# Designing a minibinder for a DUF4268 protein

The target is a DUF4268 domain-containing protein from Verrucomicrobiota.

Target sequence: MKKVFPLVSERHKPARLVEQIKGEVKKYLKRERNKSLPDDHDYWGFNCRLGQESGSAKVCHEKEIGKSLDHALAEGWKAIYLEILVEPRKRRSK

Starting minibinder: MSREEIIAELEEAYQKVLRLAEQHGHDPELMDLLDFITFAIELFENGESRDVLIEAFDSILEALEALIRRFPDVPELKEIYEKIVRLKRAVQ

In silico complex, binder last:
């Protein structure tokens, strides 16, 4: 997915919006991990980038997205760009 | 320490953790540690910024701390931890 999530809302405080994003990410990752792998692959991997906008997004591990969202909340970001690209991977051998 | 030497040390750590994971029924936390090490190797291969590299080392160390608490009788985990500390210092 490639999405911009606002952290400013008329209905919800930023902290609640961050928790909603965490839930959406968790659900997305679980759904993608449950898909059938192509032959000769061992697991589903994720290439993630996170930032205030797409042009400034930095590489982020999918298991660190929650901490990065908490950092964005603490820094007062107005929006979060989150990119999660799924790919089949092989384990490094030997 | 060169970038290539750091990658080689991380690959060595990866292989040790892979053997441990196989010995422990592919324990989910050991598998997560493999993922964090793979991530760090890729960051070095891609020439990512120092701040991103340091964060990746910290993720590895945090995962190792939890595993050392769960598996106190597996000395390889502490050895890997000490290696990652040395690699982190070399990047700083």
């Amino acid at each position: 997915m490639k999405k911009v999530f606002p952290l400013v809302s008329e209905r919800h405080k930023p902290a609640r919006l961050v928790e909603q994003i965490k839930g959406e990410v968790k659900k997305y990752l679980k759904r993608e991990r449950n898909k059938s792998l192509p032959d000769d692959h061992d697991y589903w991997g994720f290439n993630c980038r996170l930032g205030q906008e797409s042009g400034s997004a930095k590489v982020c591990h999918e298991k660190e997205i929650g901490k990065s969202l908490d950092h964005a909340l603490a820094e007062g970001w107005k929006a979060i760009y989150l990119e999660i690209l799924v790919e089949p991977r092989k384990r490094r051998s030997k | 320490m060169s970038r290539e030497e750091i990658i080689a040390e991380l690959e060595e750590a990866y292989q040790k953790v892979l053997r441990l994971a196989e010995q422990h029924g592919h324990d989910p936390e050991l598998m997560d540690l493999l993922d964090f090490i793979t991530f760090a190797i890729e960051l070095f291969e891609n020439g990512e910024s120092r701040d991103v590299l340091i964060e990746a080392f910290d993720s590895i160390l945090e995962a190792l701390e939890a595993l050392i608490r769960r598996f106190p009788d597996v000395p390889e985990l502490k050895e890997i931890y000490e290696k990652i500390v040395r690699l982190k210092r070399a990047v700083q």

All structures and binding outcomes here come from computation, not measurement.

## Around the target's Arg92 and Lys67

Q: Does Y14R+L43F+E48M+S59D hold the target more firmly than the reference, our best design so far?

A: No, far less firmly, by prediction. In the reference, binder Tyr14 rests against target Arg92, and binder Leu43 against target Val59. The mutant has no reliable pose. Arginine beside arginine might repel, but no single replacement can be blamed.

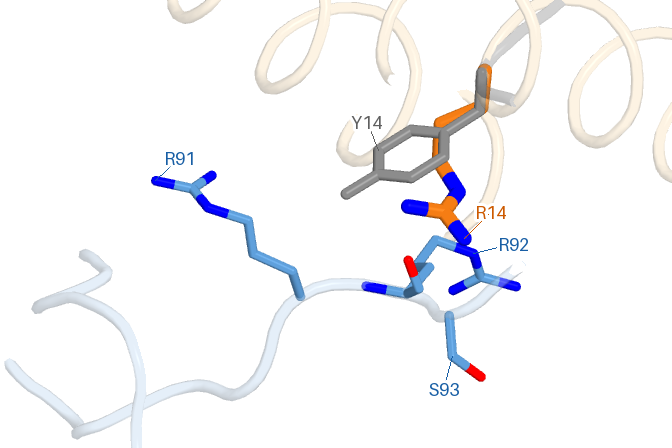
Y14R laid onto the reference pose near target Arg91, Arg92 and Ser93, with the old side chain gray, the new one orange and target residues blue. In every panel, a dashed line is a polar contact in that particular model; the text follows the consensus of the predictions, so the two can differ.

Q: Is E62G an improvement over the reference?

A: No, it's predicted to be on par. Binder Glu62 forms a salt bridge with target Lys67 but also sits near the like-charged target Glu64. Glycine removes both attraction and repulsion, which may cancel out.

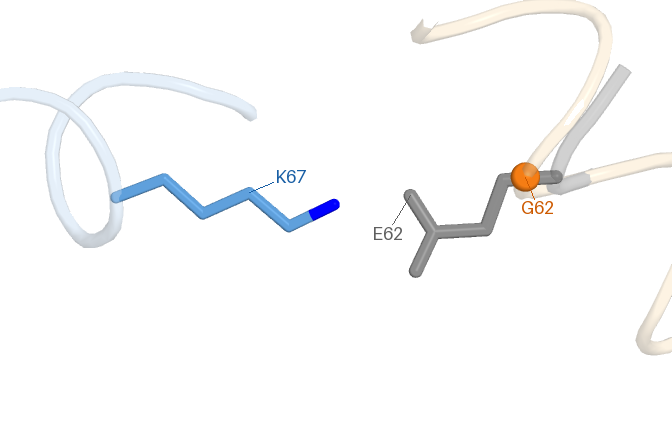
E62G beside target Lys67.

Q: Is Y14F worse at binding the target?

A: Yes, it is predicted to be far worse. The binder's ring at this position lay against target Arg92, and now the complex cannot be placed with confidence. Only a hydroxyl is removed, suggesting that this polar group matters.

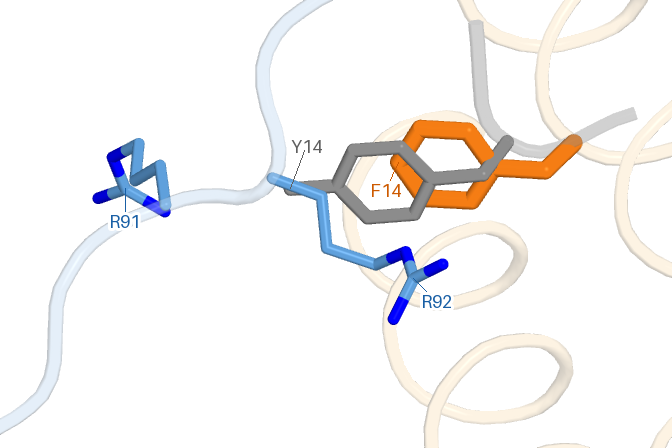
Y14F near target Arg91 and Arg92.

Q: What's the verdict on M31R+T38I+F39K+L43F: help, hindrance or neither?

A: A large predicted hindrance. Binder Phe39 covered target Val59, Cys60 and His61, while binder Thr38 leaned on target Arg92. No convincing arrangement remains. Losing the ring and adding positive charge against a basic target are plausible causes, though neither is isolated.

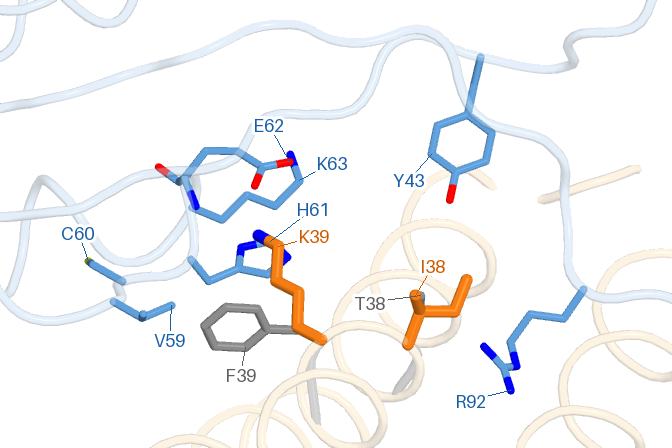
F39K and T38I laid onto the reference pose, near target Val59, Cys60, His61 and Arg92.

Q: How does Y14D+P28R+A56Q+I80V bind compared with the reference?

A: Much more weakly, the model predicts, and with no dependable pose. Of these binder positions, only Tyr14 had steady target contact. Aspartate complements the charge of target Arg92 but lacks a ring to lie against it. The other replacements could also contribute.

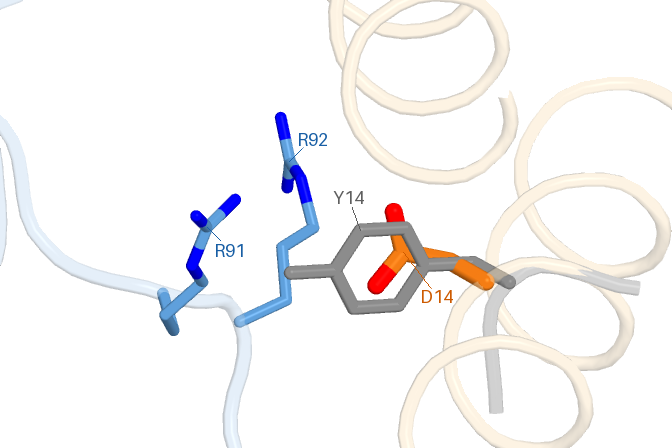
Y14D near target Arg91 and Arg92.

Q: Is the E11Y mutant a weaker or stronger partner?

A: Far weaker, it appears from the prediction. Binder Glu11 made a salt bridge with target Arg92, which neutral tyrosine cannot replace. The binding geometry becomes uncertain, suggesting that this charge pair helps anchor it.

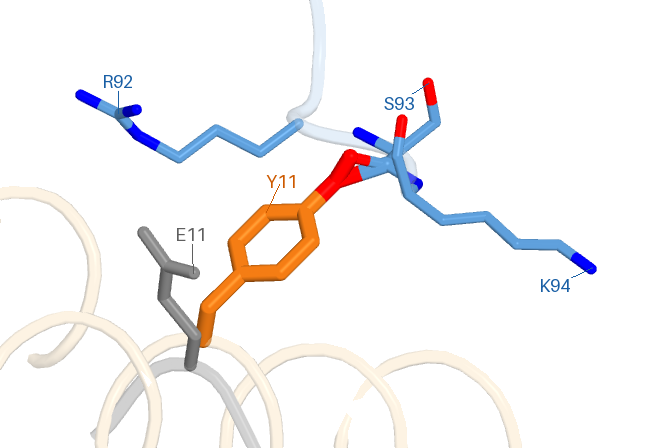
E11Y near target Arg92, Ser93 and Lys94.

## Around the target's His61 and Lys63

Q: I'm curious: does Y14D+F36Q+F39H+G47N leave the target more firmly bound?

A: No, the predicted hold is less firm, and the pose changes. Binder position 14 moves from target Arg92 to a salt bridge with Lys63. Binder positions 36 and 39 leave the target's His61 region: Gln36 meets target Arg92, while His39 touches target Tyr43 and hydrogen-bonds to target Arg91. These new contacts apparently don't repay the loss of the original packing.

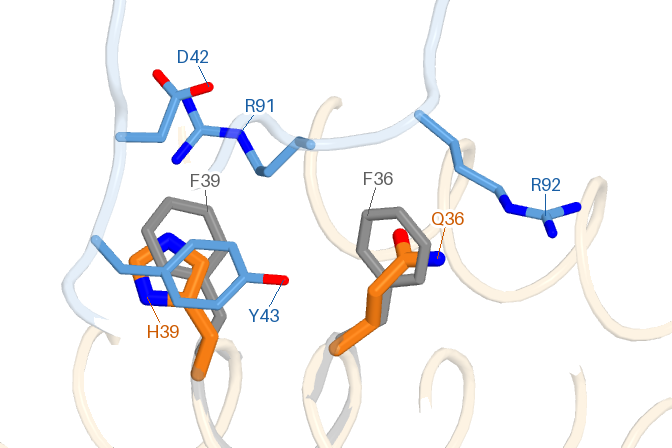
F39H and F36Q near target Tyr43, Arg91 and Arg92, with the old binder laid onto the new pose.

Q: Does L18K+D35E+F39P+D51E improve on the reference?

A: No, it's a big predicted step backward, without a credible pose. Proline removes the binder ring covering target Val59 through His61 and may disrupt the second helix. Lengthening binder Asp51 could also upset its salt bridge with target Lys58. These effects can't be separated.

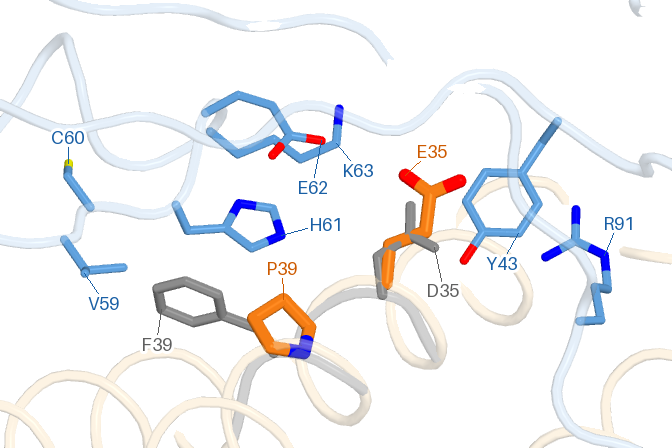
D35E and F39P laid onto the reference pose, near target Tyr43, Val59, His61 and Glu62.

Q: Is F36L worse at binding the target?

A: No, it is predicted to be better, and it becomes the reference. Binder Leu36 keeps phenylalanine's packing against target His61 and Lys63 but no longer reaches Glu64. Elsewhere, binder Glu45 loses its salt bridge with target Arg92, and binder Glu55 replaces binder Glu62 as the acid near target Glu64. The contacts show no obvious net gain, so a compact side chain may simply fit better.

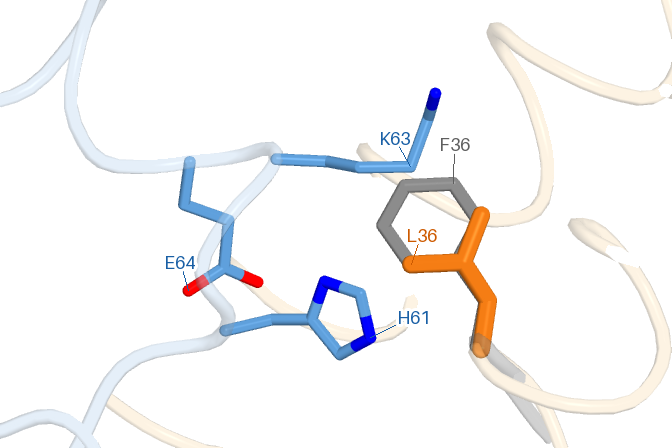
F36L beside target His61, Lys63 and Glu64.

Q: Is L36Y a help, a hindrance or neither?

A: A major hindrance, by prediction. Binder Tyr36 retains leucine's contacts with target His61 and Lys63, and even adds a hydrogen bond to target Glu64. Since leucine beats both phenylalanine and tyrosine, an aromatic ring is probably too bulky here.

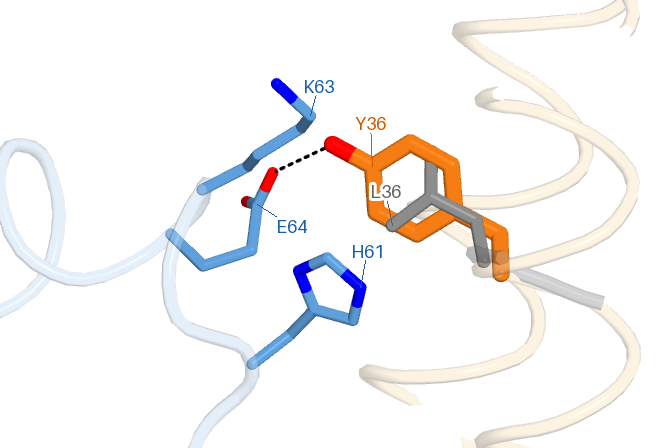
L36Y beside target His61, Lys63 and Glu64.

## The binder's first and third helices

Q: How does A8R bind compared with the reference?

A: About as well, in the model. Neither alanine nor arginine at this spot on the binder's first helix touches the target consistently, which probably explains the tolerance. The reference keeps Ala8.

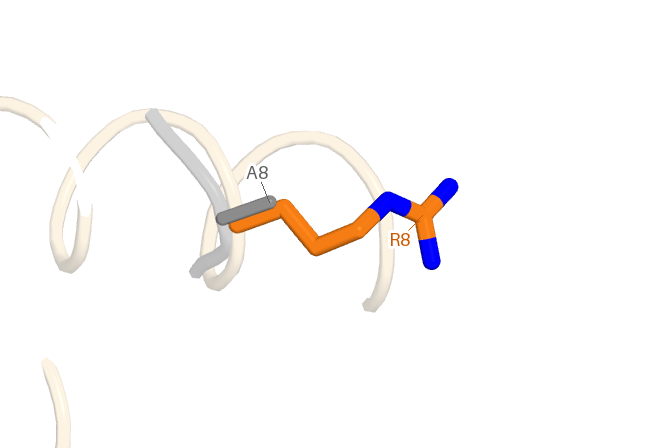
A8R, with no target residue close enough to be drawn.

Q: Does A56L make a weaker or stronger partner?

A: A much weaker one is predicted. Binder Ala56 only grazes target Glu64, and leucine adds just a glancing touch on target His61. Meanwhile, binder Val52 loses its packing against target Lys58. The extra bulk may nudge the third helix out of position.

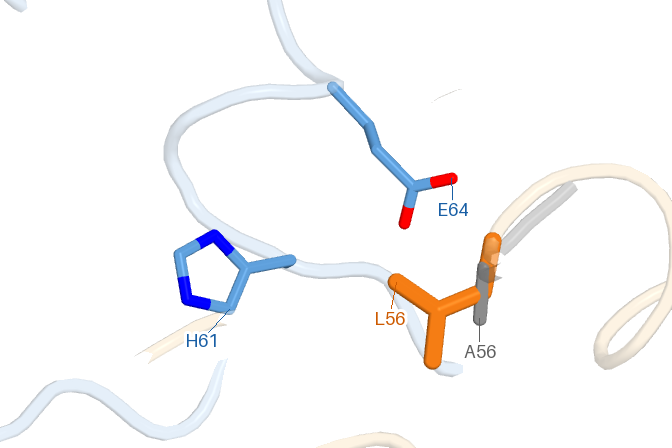
A56L near target His61 and Glu64.

Q: Does Q15W+L18Y+T38Q+E55Y hold the target more firmly?

A: No, far less firmly in the prediction, which finds no trustworthy pose. Binder Gln15 lay against target Lys94, and binder Thr38 against target Arg92. Larger side chains may crowd this end of the target, but the culprit is unresolved.

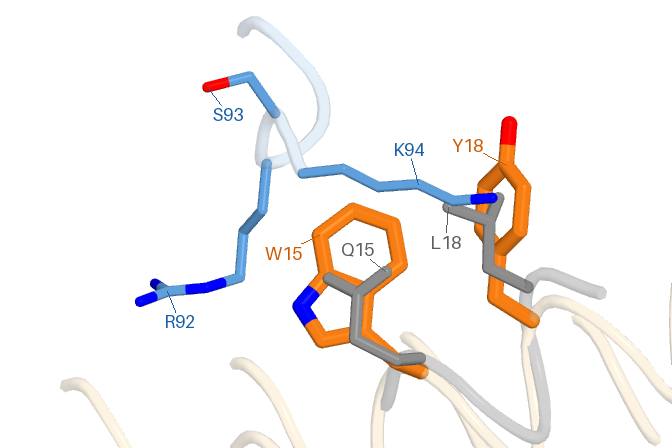
Q15W and L18Y near target Arg92, Ser93 and Lys94.

## Around the target's Glu64 and Lys94

Q: Is L18Y+L20V+G47N+E55M an improvement?

A: Yes, a predicted improvement, and the whole set joins F36L in the reference. Binder Met55 replaces an acid near target Glu64 with packing against target Glu64 and Ser68. Binder Leu18 only brushed target Arg92, whereas Tyr18 lies against target Lys94, which also gains a salt bridge from binder Glu22. Binder Val20 and Asn47 make no lasting target contact. Less repulsion and more packing may both help, though neither is tested alone.

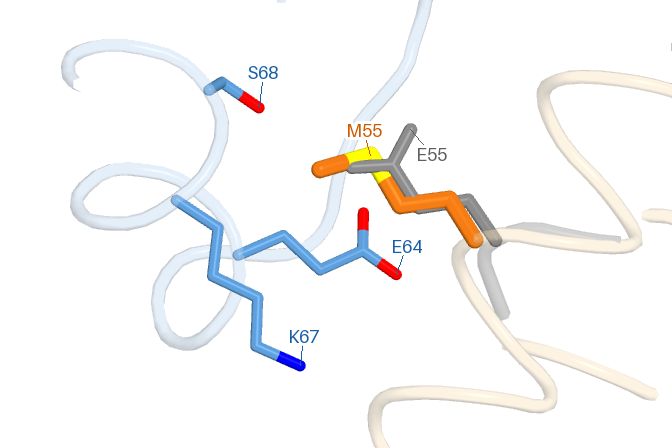
E55M beside target Glu64, Lys67 and Ser68.

Q: Is Y18E+L34I+L43F+S59I worse at binding the target?

A: Yes, far worse by prediction, with the pose left in doubt. The binder gives up the Tyr18 ring against target Lys94 and the Ser59 hydroxyl that hydrogen-bonds to target Glu64. Either could matter, as could the replacements at binder Leu34 and Leu43, which scarcely touched the target.

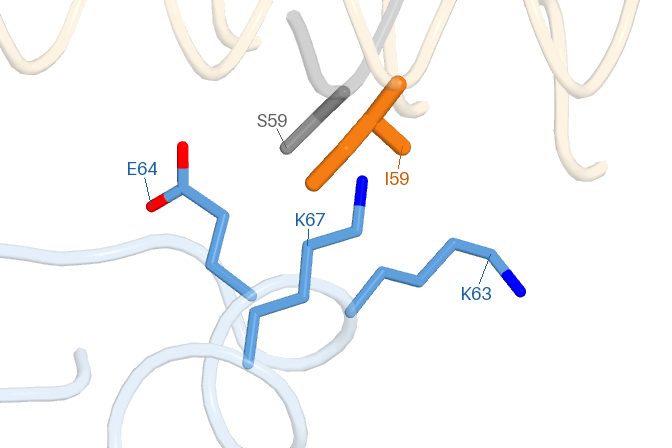
S59I near target Lys63, Glu64 and Lys67.

Q: What's the verdict on E22F+D32S+S59H+E62D?

A: A large predicted hindrance, with no well-defined complex. Binder Glu22 and Asp32 lose the charges that paired with target Lys94 and Lys63. The binder's Ser59 hydrogen bond to target Glu64 and Glu62 salt bridge to target Lys67 are also put at risk. The combined cost to the polar contacts may be too high.

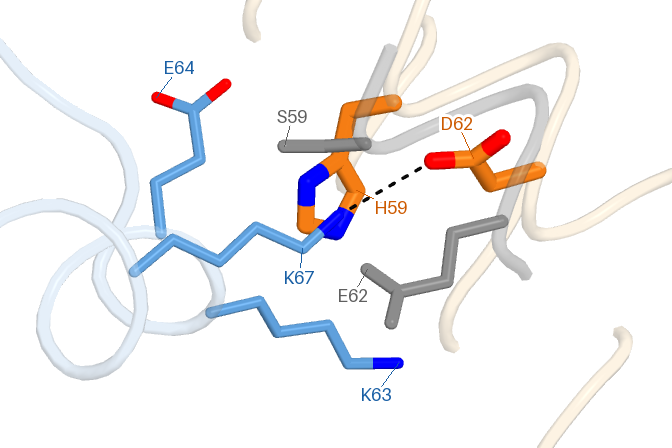
S59H and E62D near target Lys63, Glu64 and Lys67.

Q: How does Y18W+E22N+L34F+E45K bind compared with the reference?

A: Much more weakly, the model predicts. Binder positions 18 and 22 both let go of target Lys94, and binder Lys45 brings positive charge near target Arg92. The binder also loses Glu11's salt bridge to target Arg92, along with hydrogen bonds from Gln15 to the target's Ser93 backbone and from Asp35 to target Tyr43. New packing of binder Phe34 against target Arg91 apparently can't compensate.

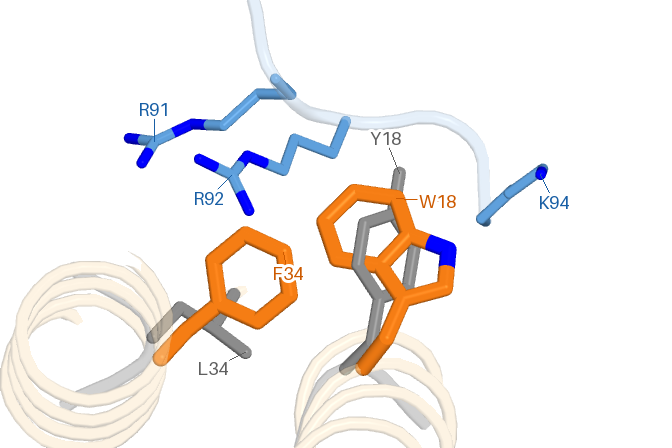
Y18W and L34F near target Arg91, Arg92 and Lys94.

## What this target wants

The best design carries L18Y+L20V+F36L+G47N+E55M. It is predicted to bind far better than the start, with a confidently modelled interface.

Final sequence: MSREEIIAELEEAYQKVYRVAEQHGHDPELMDLLDLITFAIELFENNESRDVLIMAFDSILEALEALIRRFPDVPELKEIYEKIVRLKRAVQ

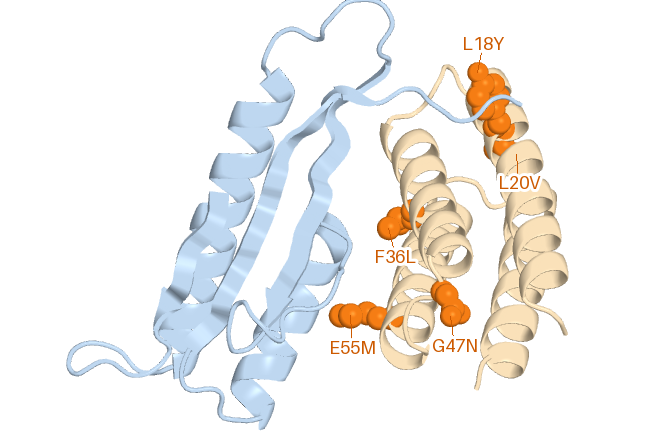
The final complex, with the target pale blue, the binder pale orange and side chains that differ from the start as orange spheres.

The predictions favor keeping binder Glu11 and Tyr14 at target Arg92, as single replacements of either fare badly. In the final model, Tyr14 also hydrogen-bonds to that arginine's backbone. Beside target His61, they favor compact leucine at binder position 36 and small alanine at 56.

Other preferences rest on combined replacements and modelled contacts. These point to the binder's Phe39 ring over target Val59 through His61, Tyr18 against target Lys94, and uncharged Met55 and hydrogen-bonding Ser59 at target Glu64. Binder acids Glu22, Asp32, Asp35 and Asp51 pair with target Lys94, Lys63, Arg89 and Lys58, respectively, while binder Glu62 looks dispensable in the starting design.

The models argue against aromatic rings at binder position 36, extra bulk at 56 and, more tentatively, positive charge near target Arg92.